Design review of a nanobody against a bacterial S4 domain protein

The target is a bacterial RNA-binding S4 domain-containing protein, or possibly one domain of it: MPTPGRAITLNSPTISLAQALKKAGIATTGGQGKHMVREGLIEVNGAVVILPGATLSPGDRFGPKGEEPWVVQA

The starting binder is a 120-residue nanobody: EVQLVESGGGLVQPGGSLRLSCAASGFTFSDNVMHWVRQAPGKGLEWIGRISSEGITLYAPSLKSLVTISRDNSKNTLYLQMNSLRAEDTATYYCVRPDEDSEDDNAIHWGQGTTVTVSS

Predicted structure:
Amino acid sequence: MPTPGRAITLNSPTISLAQALKKAGIATTGGQGKHMVREGLIEVNGAVVILPGATLSPGDRFGPKGEEPWVVQA
Amino acid sequence: EVQLVESGGGLVQPGGSLRLSCAASGFTFSDNVMHWVRQAPGKGLEWIGRISSEGITLYAPSLKSLVTISRDNSKNTLYLQMNSLRAEDTATYYCVRPDEDSEDDNAIHWGQGTTVTVSS
Repeated sequence: MPTPGRAITLNSPTISLAQALKKAGIATTGGQGKHMVREGLIEVNGAVVILPGATLSPGDRFGPKGEEPWVVQA
Repeated sequence: EVQLVESGGGLVQPGGSLRLSCAASGFTFSDNVMHWVRQAPGKGLEWIGRISSEGITLYAPSLKSLVTISRDNSKNTLYLQMNSLRAEDTATYYCVRPDEDSEDDNAIHWGQGTTVTVSS
């Protein structure tokens, strides 16, 4: 059962962190998403990740530090 | 060319304190977010925290009470103050600058690291 309002659904096996932020609507552009990641504002699976090209797979959780995360879904 | 040189590591007893420094050159230090990460022997990298160009800090929750990050833009130097050190804090400590100008989304600049050993 998907979590309302906090999921993205992939068309591919994986997605980059920067693109996931854009797909979730956390960032309005890819550049904004990369900036957020490089600034240390984004967590993946409970830990800060500073690489915008980090690969996310179904089941991974991501989003702004201190907020309820989004879930990647197949 | 970007250079980051960490220093201040060494042997310290449990409960002790240590301040690490990172001397930066080859870029406009004051315009850049800077991060500290560490790698304990046999483990992956652990993000410690960051300080923005405006001086706003964020820390890993497990380390928040033990560390303080600061910067001195007039000296192009980043600092990590560590208190109440424990054996689990034994690691090589790196300062890190994300490379916003690279086409490689994962491009970052690393220092060579400075080693902290916490042992009685």

The site combines the target's helical residues Lys34, Arg38 and Glu39 with nearby loops, chiefly the stretch from Val48 to Gly53. Numbering runs sequentially along each chain, without an antibody scheme. All structures and outcomes here come from a predictive model, not from measurement.

At the start, binder Arg50 forms a salt bridge with target Glu39 and hydrogen-bonds to its backbone, while binder Val33 rests against the same glutamate. The binder's His35, Tyr59 and Asn106 hydrogen-bond to target Arg38, Lys65 and Gly53, respectively. Its Trp47, Pro98 and Ile108 lie against target Val48, Arg38 and Leu51, and its Asp105 pairs with target Lys34. Each design mutates the binder and is compared with the parent sequence, the best so far.

Arg50→Tyr/Glu100→Asp/Asp104→Gln sends computed binding sharply down, and no reliable pose emerges. Tyrosine in CDR2 cannot supply arginine's positive charge to target Glu39, a plausible cause, although the CDR3 mutations may contribute.

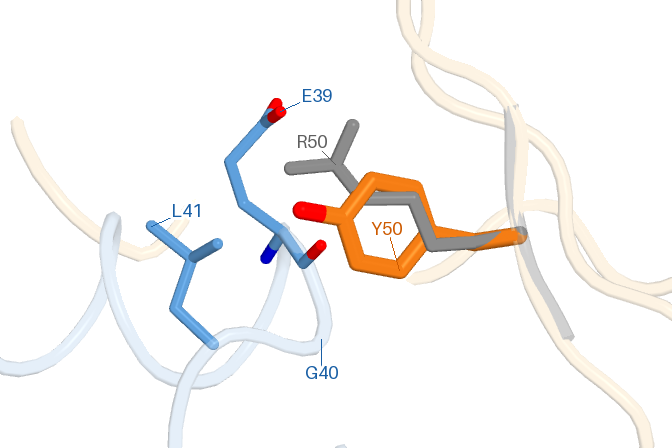
Arg50→Tyr laid onto the parent's pose, with the old side chain gray, the new one orange, and target Glu39, Gly40 and Leu41 blue. Only one of the repeated predictions is pictured each time, with dashes for its possible hydrogen bonds; the text counts only contacts that most of the models share.

Thr57→Pro/Glu103→Tyr is predicted to destabilize the complex greatly. Neither original residue touches the target consistently, and the variant's placement is uncertain, so contacts offer no explanation. Proline may distort CDR2.

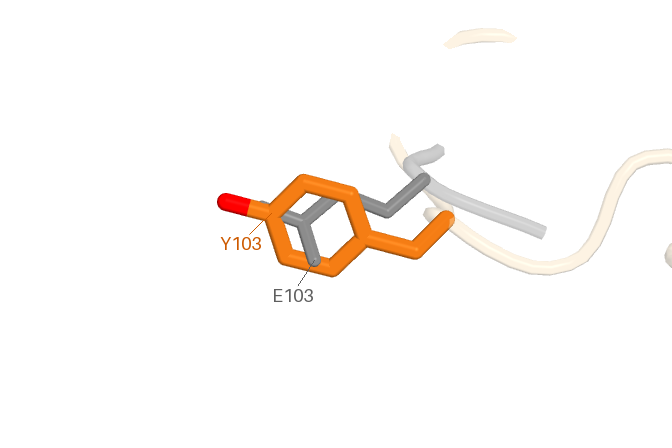
Glu103→Tyr, with no target residue close enough to draw.

With Val33→Asn/Ser52→Asn/Pro98→Leu, computed binding goes down. Val33 in CDR1 and Pro98 in CDR3 normally sit against target Glu39 and Arg38, and added polarity or bulk may spoil that fit. Without a dependable pose, this remains conjecture.

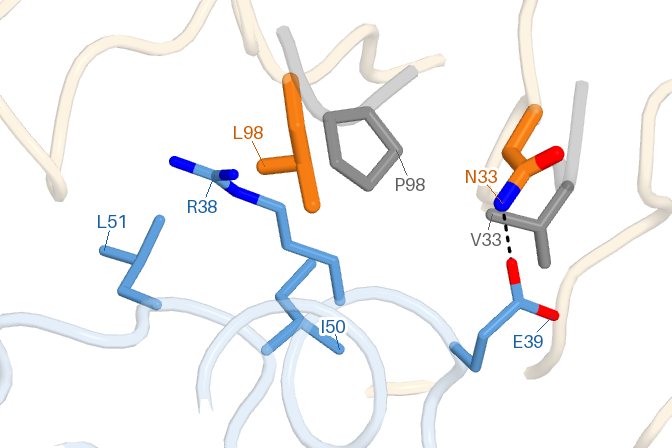
Pro98→Leu and Val33→Asn near target Arg38, Glu39, Ile50 and Leu51.

Val33→Tyr/Arg50→His/Ser52→Arg lowers computed binding steeply. All three positions border target Glu39 in the parent, but the variant finds no convincing placement. An arginine at 52 apparently cannot replace the one at 50 in this combination.

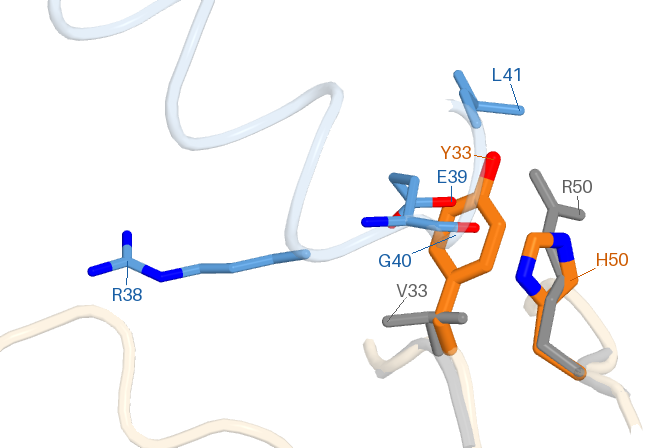
Val33→Tyr and Arg50→His laid onto the parent's pose, with target Arg38 through Leu41.

For Ser52→His/Leu58→Gln/Asp99→His, the prediction is strong destabilization. The original residues only graze the target from Arg38 to Leu41, and the new contacts cannot be established. The bulkier histidines may crowd the interface edge.

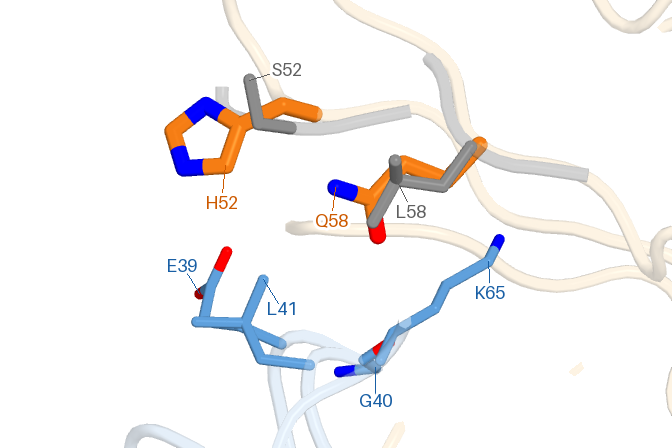
Leu58→Gln and Ser52→His near target Glu39, Gly40, Leu41 and Lys65.

His35→Trp alone takes computed binding far down. This CDR1 histidine hydrogen-bonds to the backbone of target Arg38 and nestles against target Ile50. Tryptophan yields no trustworthy pose, probably because its larger ring cannot fit while preserving that bond.

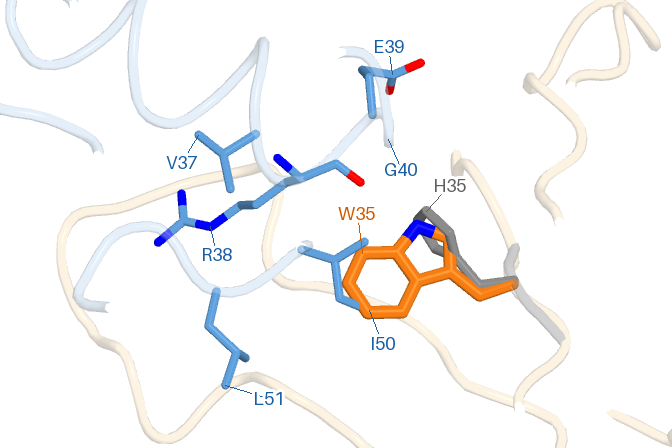
His35→Trp laid onto the parent's pose, near target Arg38, Glu39 and Ile50.

Ile108→Tyr is predicted to stabilize the complex and is carried forward. In CDR3, isoleucine contacts only target Leu51, whereas tyrosine covers target Ile50 and Leu51 and hydrogen-bonds to the Ile50 backbone. A ring with a polar tip seems well suited to hydrophobic side chains beside accessible backbone. Elsewhere, framework Trp47 gains contact with target Ile50, and binder Asp105 gains a backbone hydrogen bond to target Arg38 but leaves target Pro52.

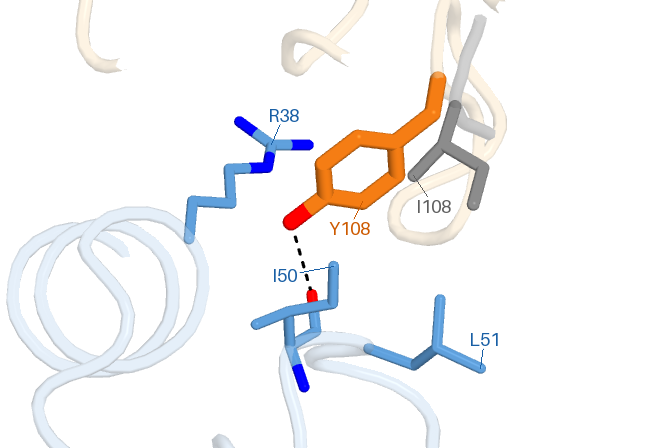
Ile108→Tyr beside target Arg38, Ile50 and Leu51.

With Glu100→Tyr/Asp105→Ile, computed binding goes up, and both mutations join the parent sequence. Position 100 only brushes target Arg38 before and after. Ile105 gives up the salt bridge to target Lys34 but still lies against it, keeps the backbone bond to Arg38, and adds packing with target Pro52 and Gly53. Nonpolar coverage may be worth more here than the charge pair, though neither mutation is tested alone.

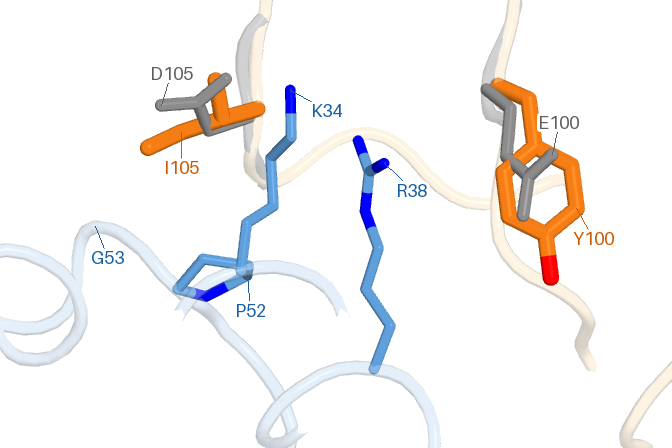
Asp105→Ile and Glu100→Tyr with target Lys34, Arg38, Pro52 and Gly53.

Tyr108→Asp is predicted to destabilize the complex severely, leaving its geometry unresolved. A short, charged side chain is presumably a poor substitute for a ring covering target Ile50 and Leu51.

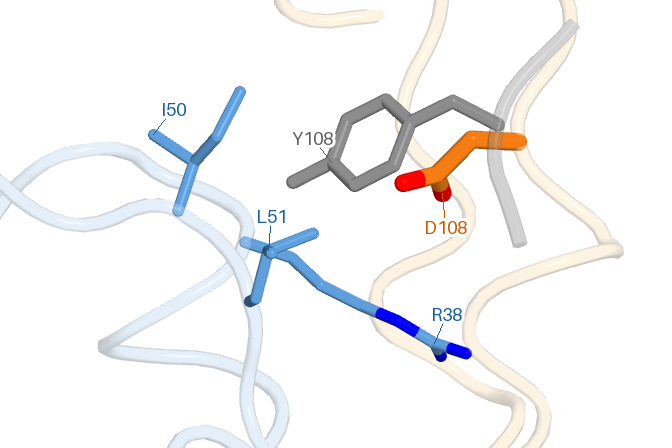
Tyr108→Asp laid onto the parent's pose, beside target Arg38, Ile50 and Leu51.

Tyr108→Phe brings computed binding down. The ring still meets target Ile50 and Leu51, but the hydrogen bond disappears with the hydroxyl, suggesting that this group matters. Binder Trp47 and Ile105 also lose touch with target Ile50 and Gly53, respectively, although binder Tyr59 recovers its backbone bond to target Lys65, which the parent now lacks.

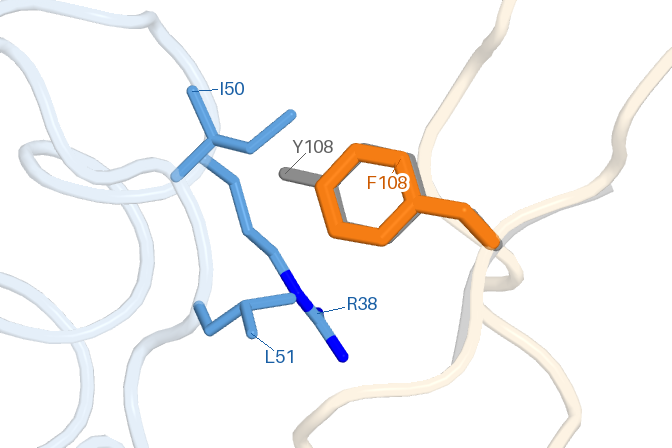
Tyr108→Phe beside target Arg38, Ile50 and Leu51.

Ser53→Thr/Ala107→Asp causes a large fall in computed binding. Neither position has a lasting target contact in the parent, and the variant cannot be placed reliably, so the cause is unclear. A new charge between binder Asn106 and Tyr108 might disturb CDR3.

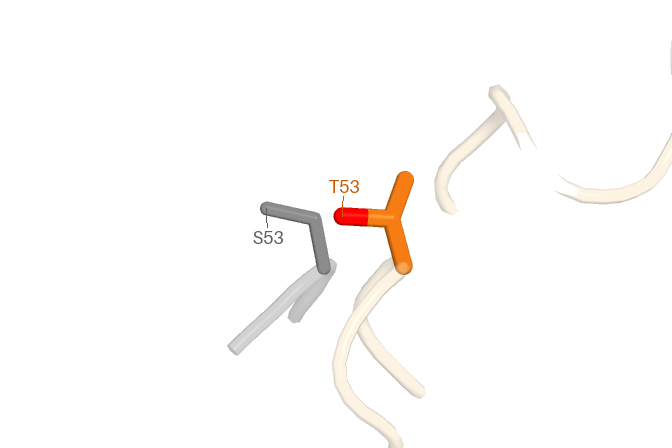
Ser53→Thr, with no target residue in drawing range.

Phe29→Ile/Glu54→Asp/Ile56→Val raises computed binding, and this design becomes the parent sequence. These CDR1 and CDR2 positions make no persistent target contact before or after, but binder Tyr59 regains its backbone bond to target Lys65. An indirect adjustment of the loops is possible, with no single mutation identifiable as the cause.

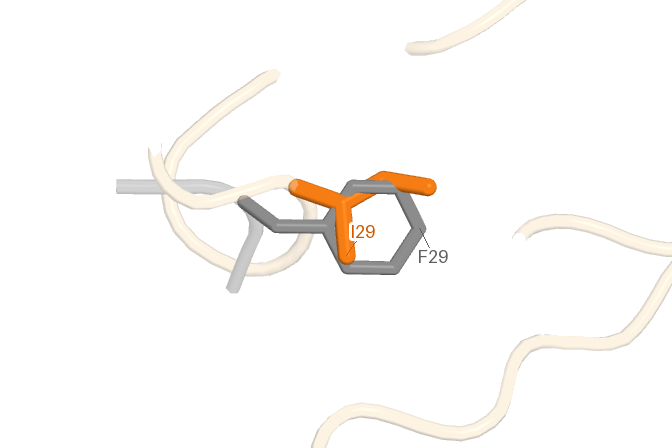
Phe29→Ile, with no target residue near enough to show.

The double reversion Ile105→Asp/Tyr108→Ile is predicted to destabilize the complex. Asp105 restores the salt bridge to target Lys34 but withdraws from Pro52 and Gly53, while Ile108 loses target Ile50 and merely skims Leu51. Binder Arg50 also loses its salt bridge to target Glu39. The recovered charge pair apparently does not cover these losses.

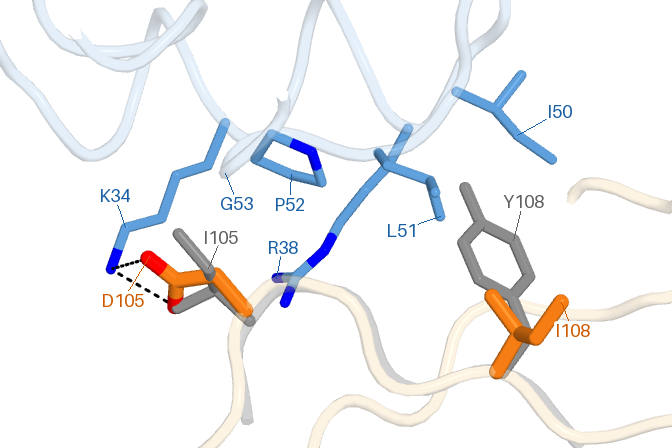
Ile105→Asp and Tyr108→Ile with target Lys34, Arg38 and Ile50 through Gly53.

After Tyr108→Ala, computed binding goes down sharply. Alanine retains neither the packing against target Ile50 and Leu51 nor the hydrogen bond. The loss exceeds that with phenylalanine, suggesting that the ring contributes in its own right.

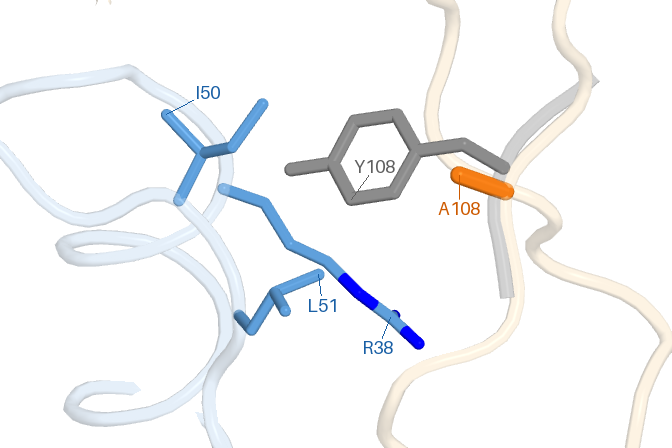
Tyr108→Ala beside target Arg38, Ile50 and Leu51.

Arg50→Asn/Asp104→Tyr is predicted to be strongly destabilizing. Asn50 preserves the hydrogen bond to the backbone of target Glu39 but not the salt bridge, while position 104 stays at the fringe of target Arg38. This points to the missing charge, although an effect of Tyr104 cannot be excluded.

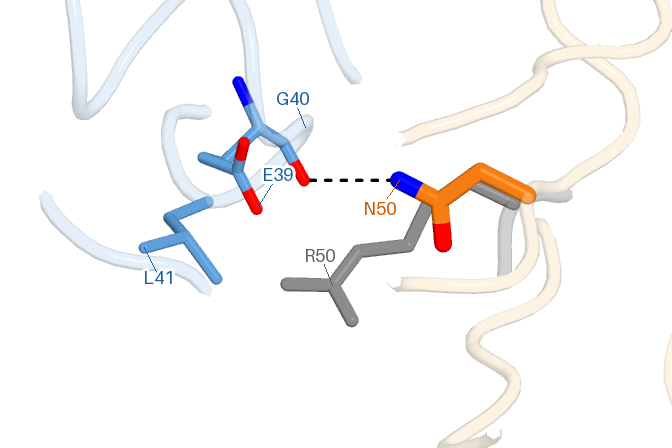
Arg50→Asn with target Glu39, Gly40 and Leu41.

With Arg50→Ser/Ser52→Leu/Ile105→Val, computed binding drops heavily and no credible pose remains. Serine cannot form the salt bridge with target Glu39, leucine adds bulk nearby, and valine offers less surface to target Lys34 and Pro52. Any of these could contribute.

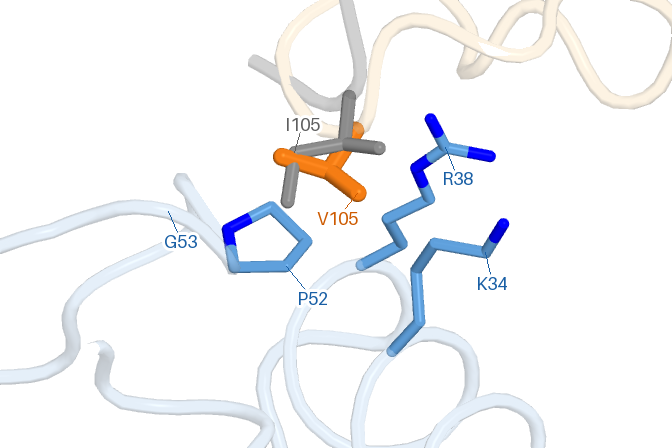
Ile105→Val with target Lys34, Arg38, Pro52 and Gly53.

Val56→Ile/Ile105→Asp/Tyr108→Ile lowers computed binding. Position 56 has no regular target contact with either side chain. Asp105 again trades packing with target Pro52 and Gly53 for the Lys34 salt bridge, and Ile108 again loses target Ile50. The Arg50 salt bridge is not lost this time, which suggests that the CDR3 reversions carry a cost of their own.

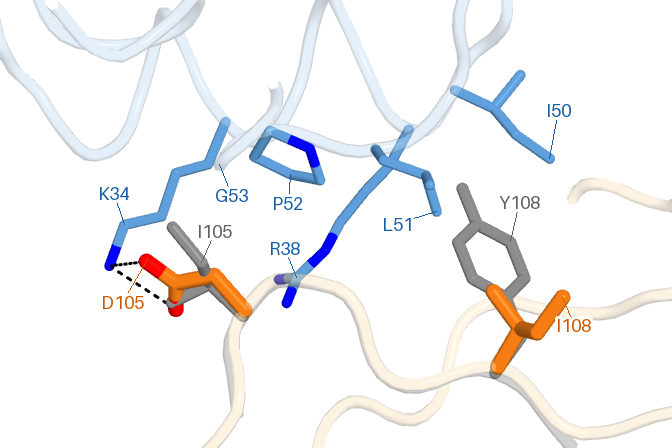
Ile105→Asp and Tyr108→Ile near target Lys34, Arg38 and Ile50 through Gly53.

The best design overall carries Phe29→Ile/Glu54→Asp/Ile56→Val/Glu100→Tyr/Asp105→Ile/Ile108→Tyr. Its computed binding is far above that of the start, and its interface is predicted with confidence. Its sequence is: EVQLVESGGGLVQPGGSLRLSCAASGFTISDNVMHWVRQAPGKGLEWIGRISSDGVTLYAPSLKSLVTISRDNSKNTLYLQMNSLRAEDTATYYCVRPDYDSEDINAYHWGQGTTVTVSS

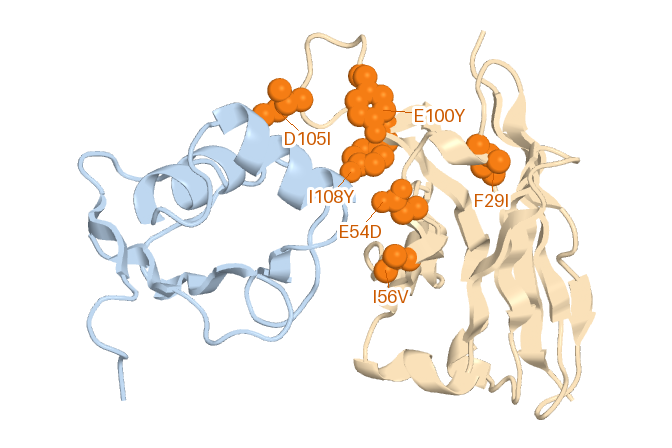
The whole final complex, with the target pale blue, the binder pale orange, and side chains that differ from the start as orange spheres.

Against this target, the predictions favor tyrosine at binder position 108, with a ring to cover target Ile50 and Leu51 and a hydroxyl to reach the backbone. At 35 they favor histidine over the larger tryptophan, preserving the bond to the backbone of target Arg38. On the less direct evidence of combined mutations, they also favor a positively charged arginine at 50, facing target Glu39, and a hydrophobic isoleucine at 105, against target Lys34, Pro52 and Gly53. The binder's Val33, Trp47 and Pro98 supply further packing, and its Tyr59 and Asn106 add hydrogen bonds, though none of these is tested individually.

The predictions argue against small or acidic residues at 108, extra bulk at 35, and replacing Arg50, which accompanies a large computed loss every time. Loop positions outside the interface also deserve care, since mutations there move computed binding in both directions.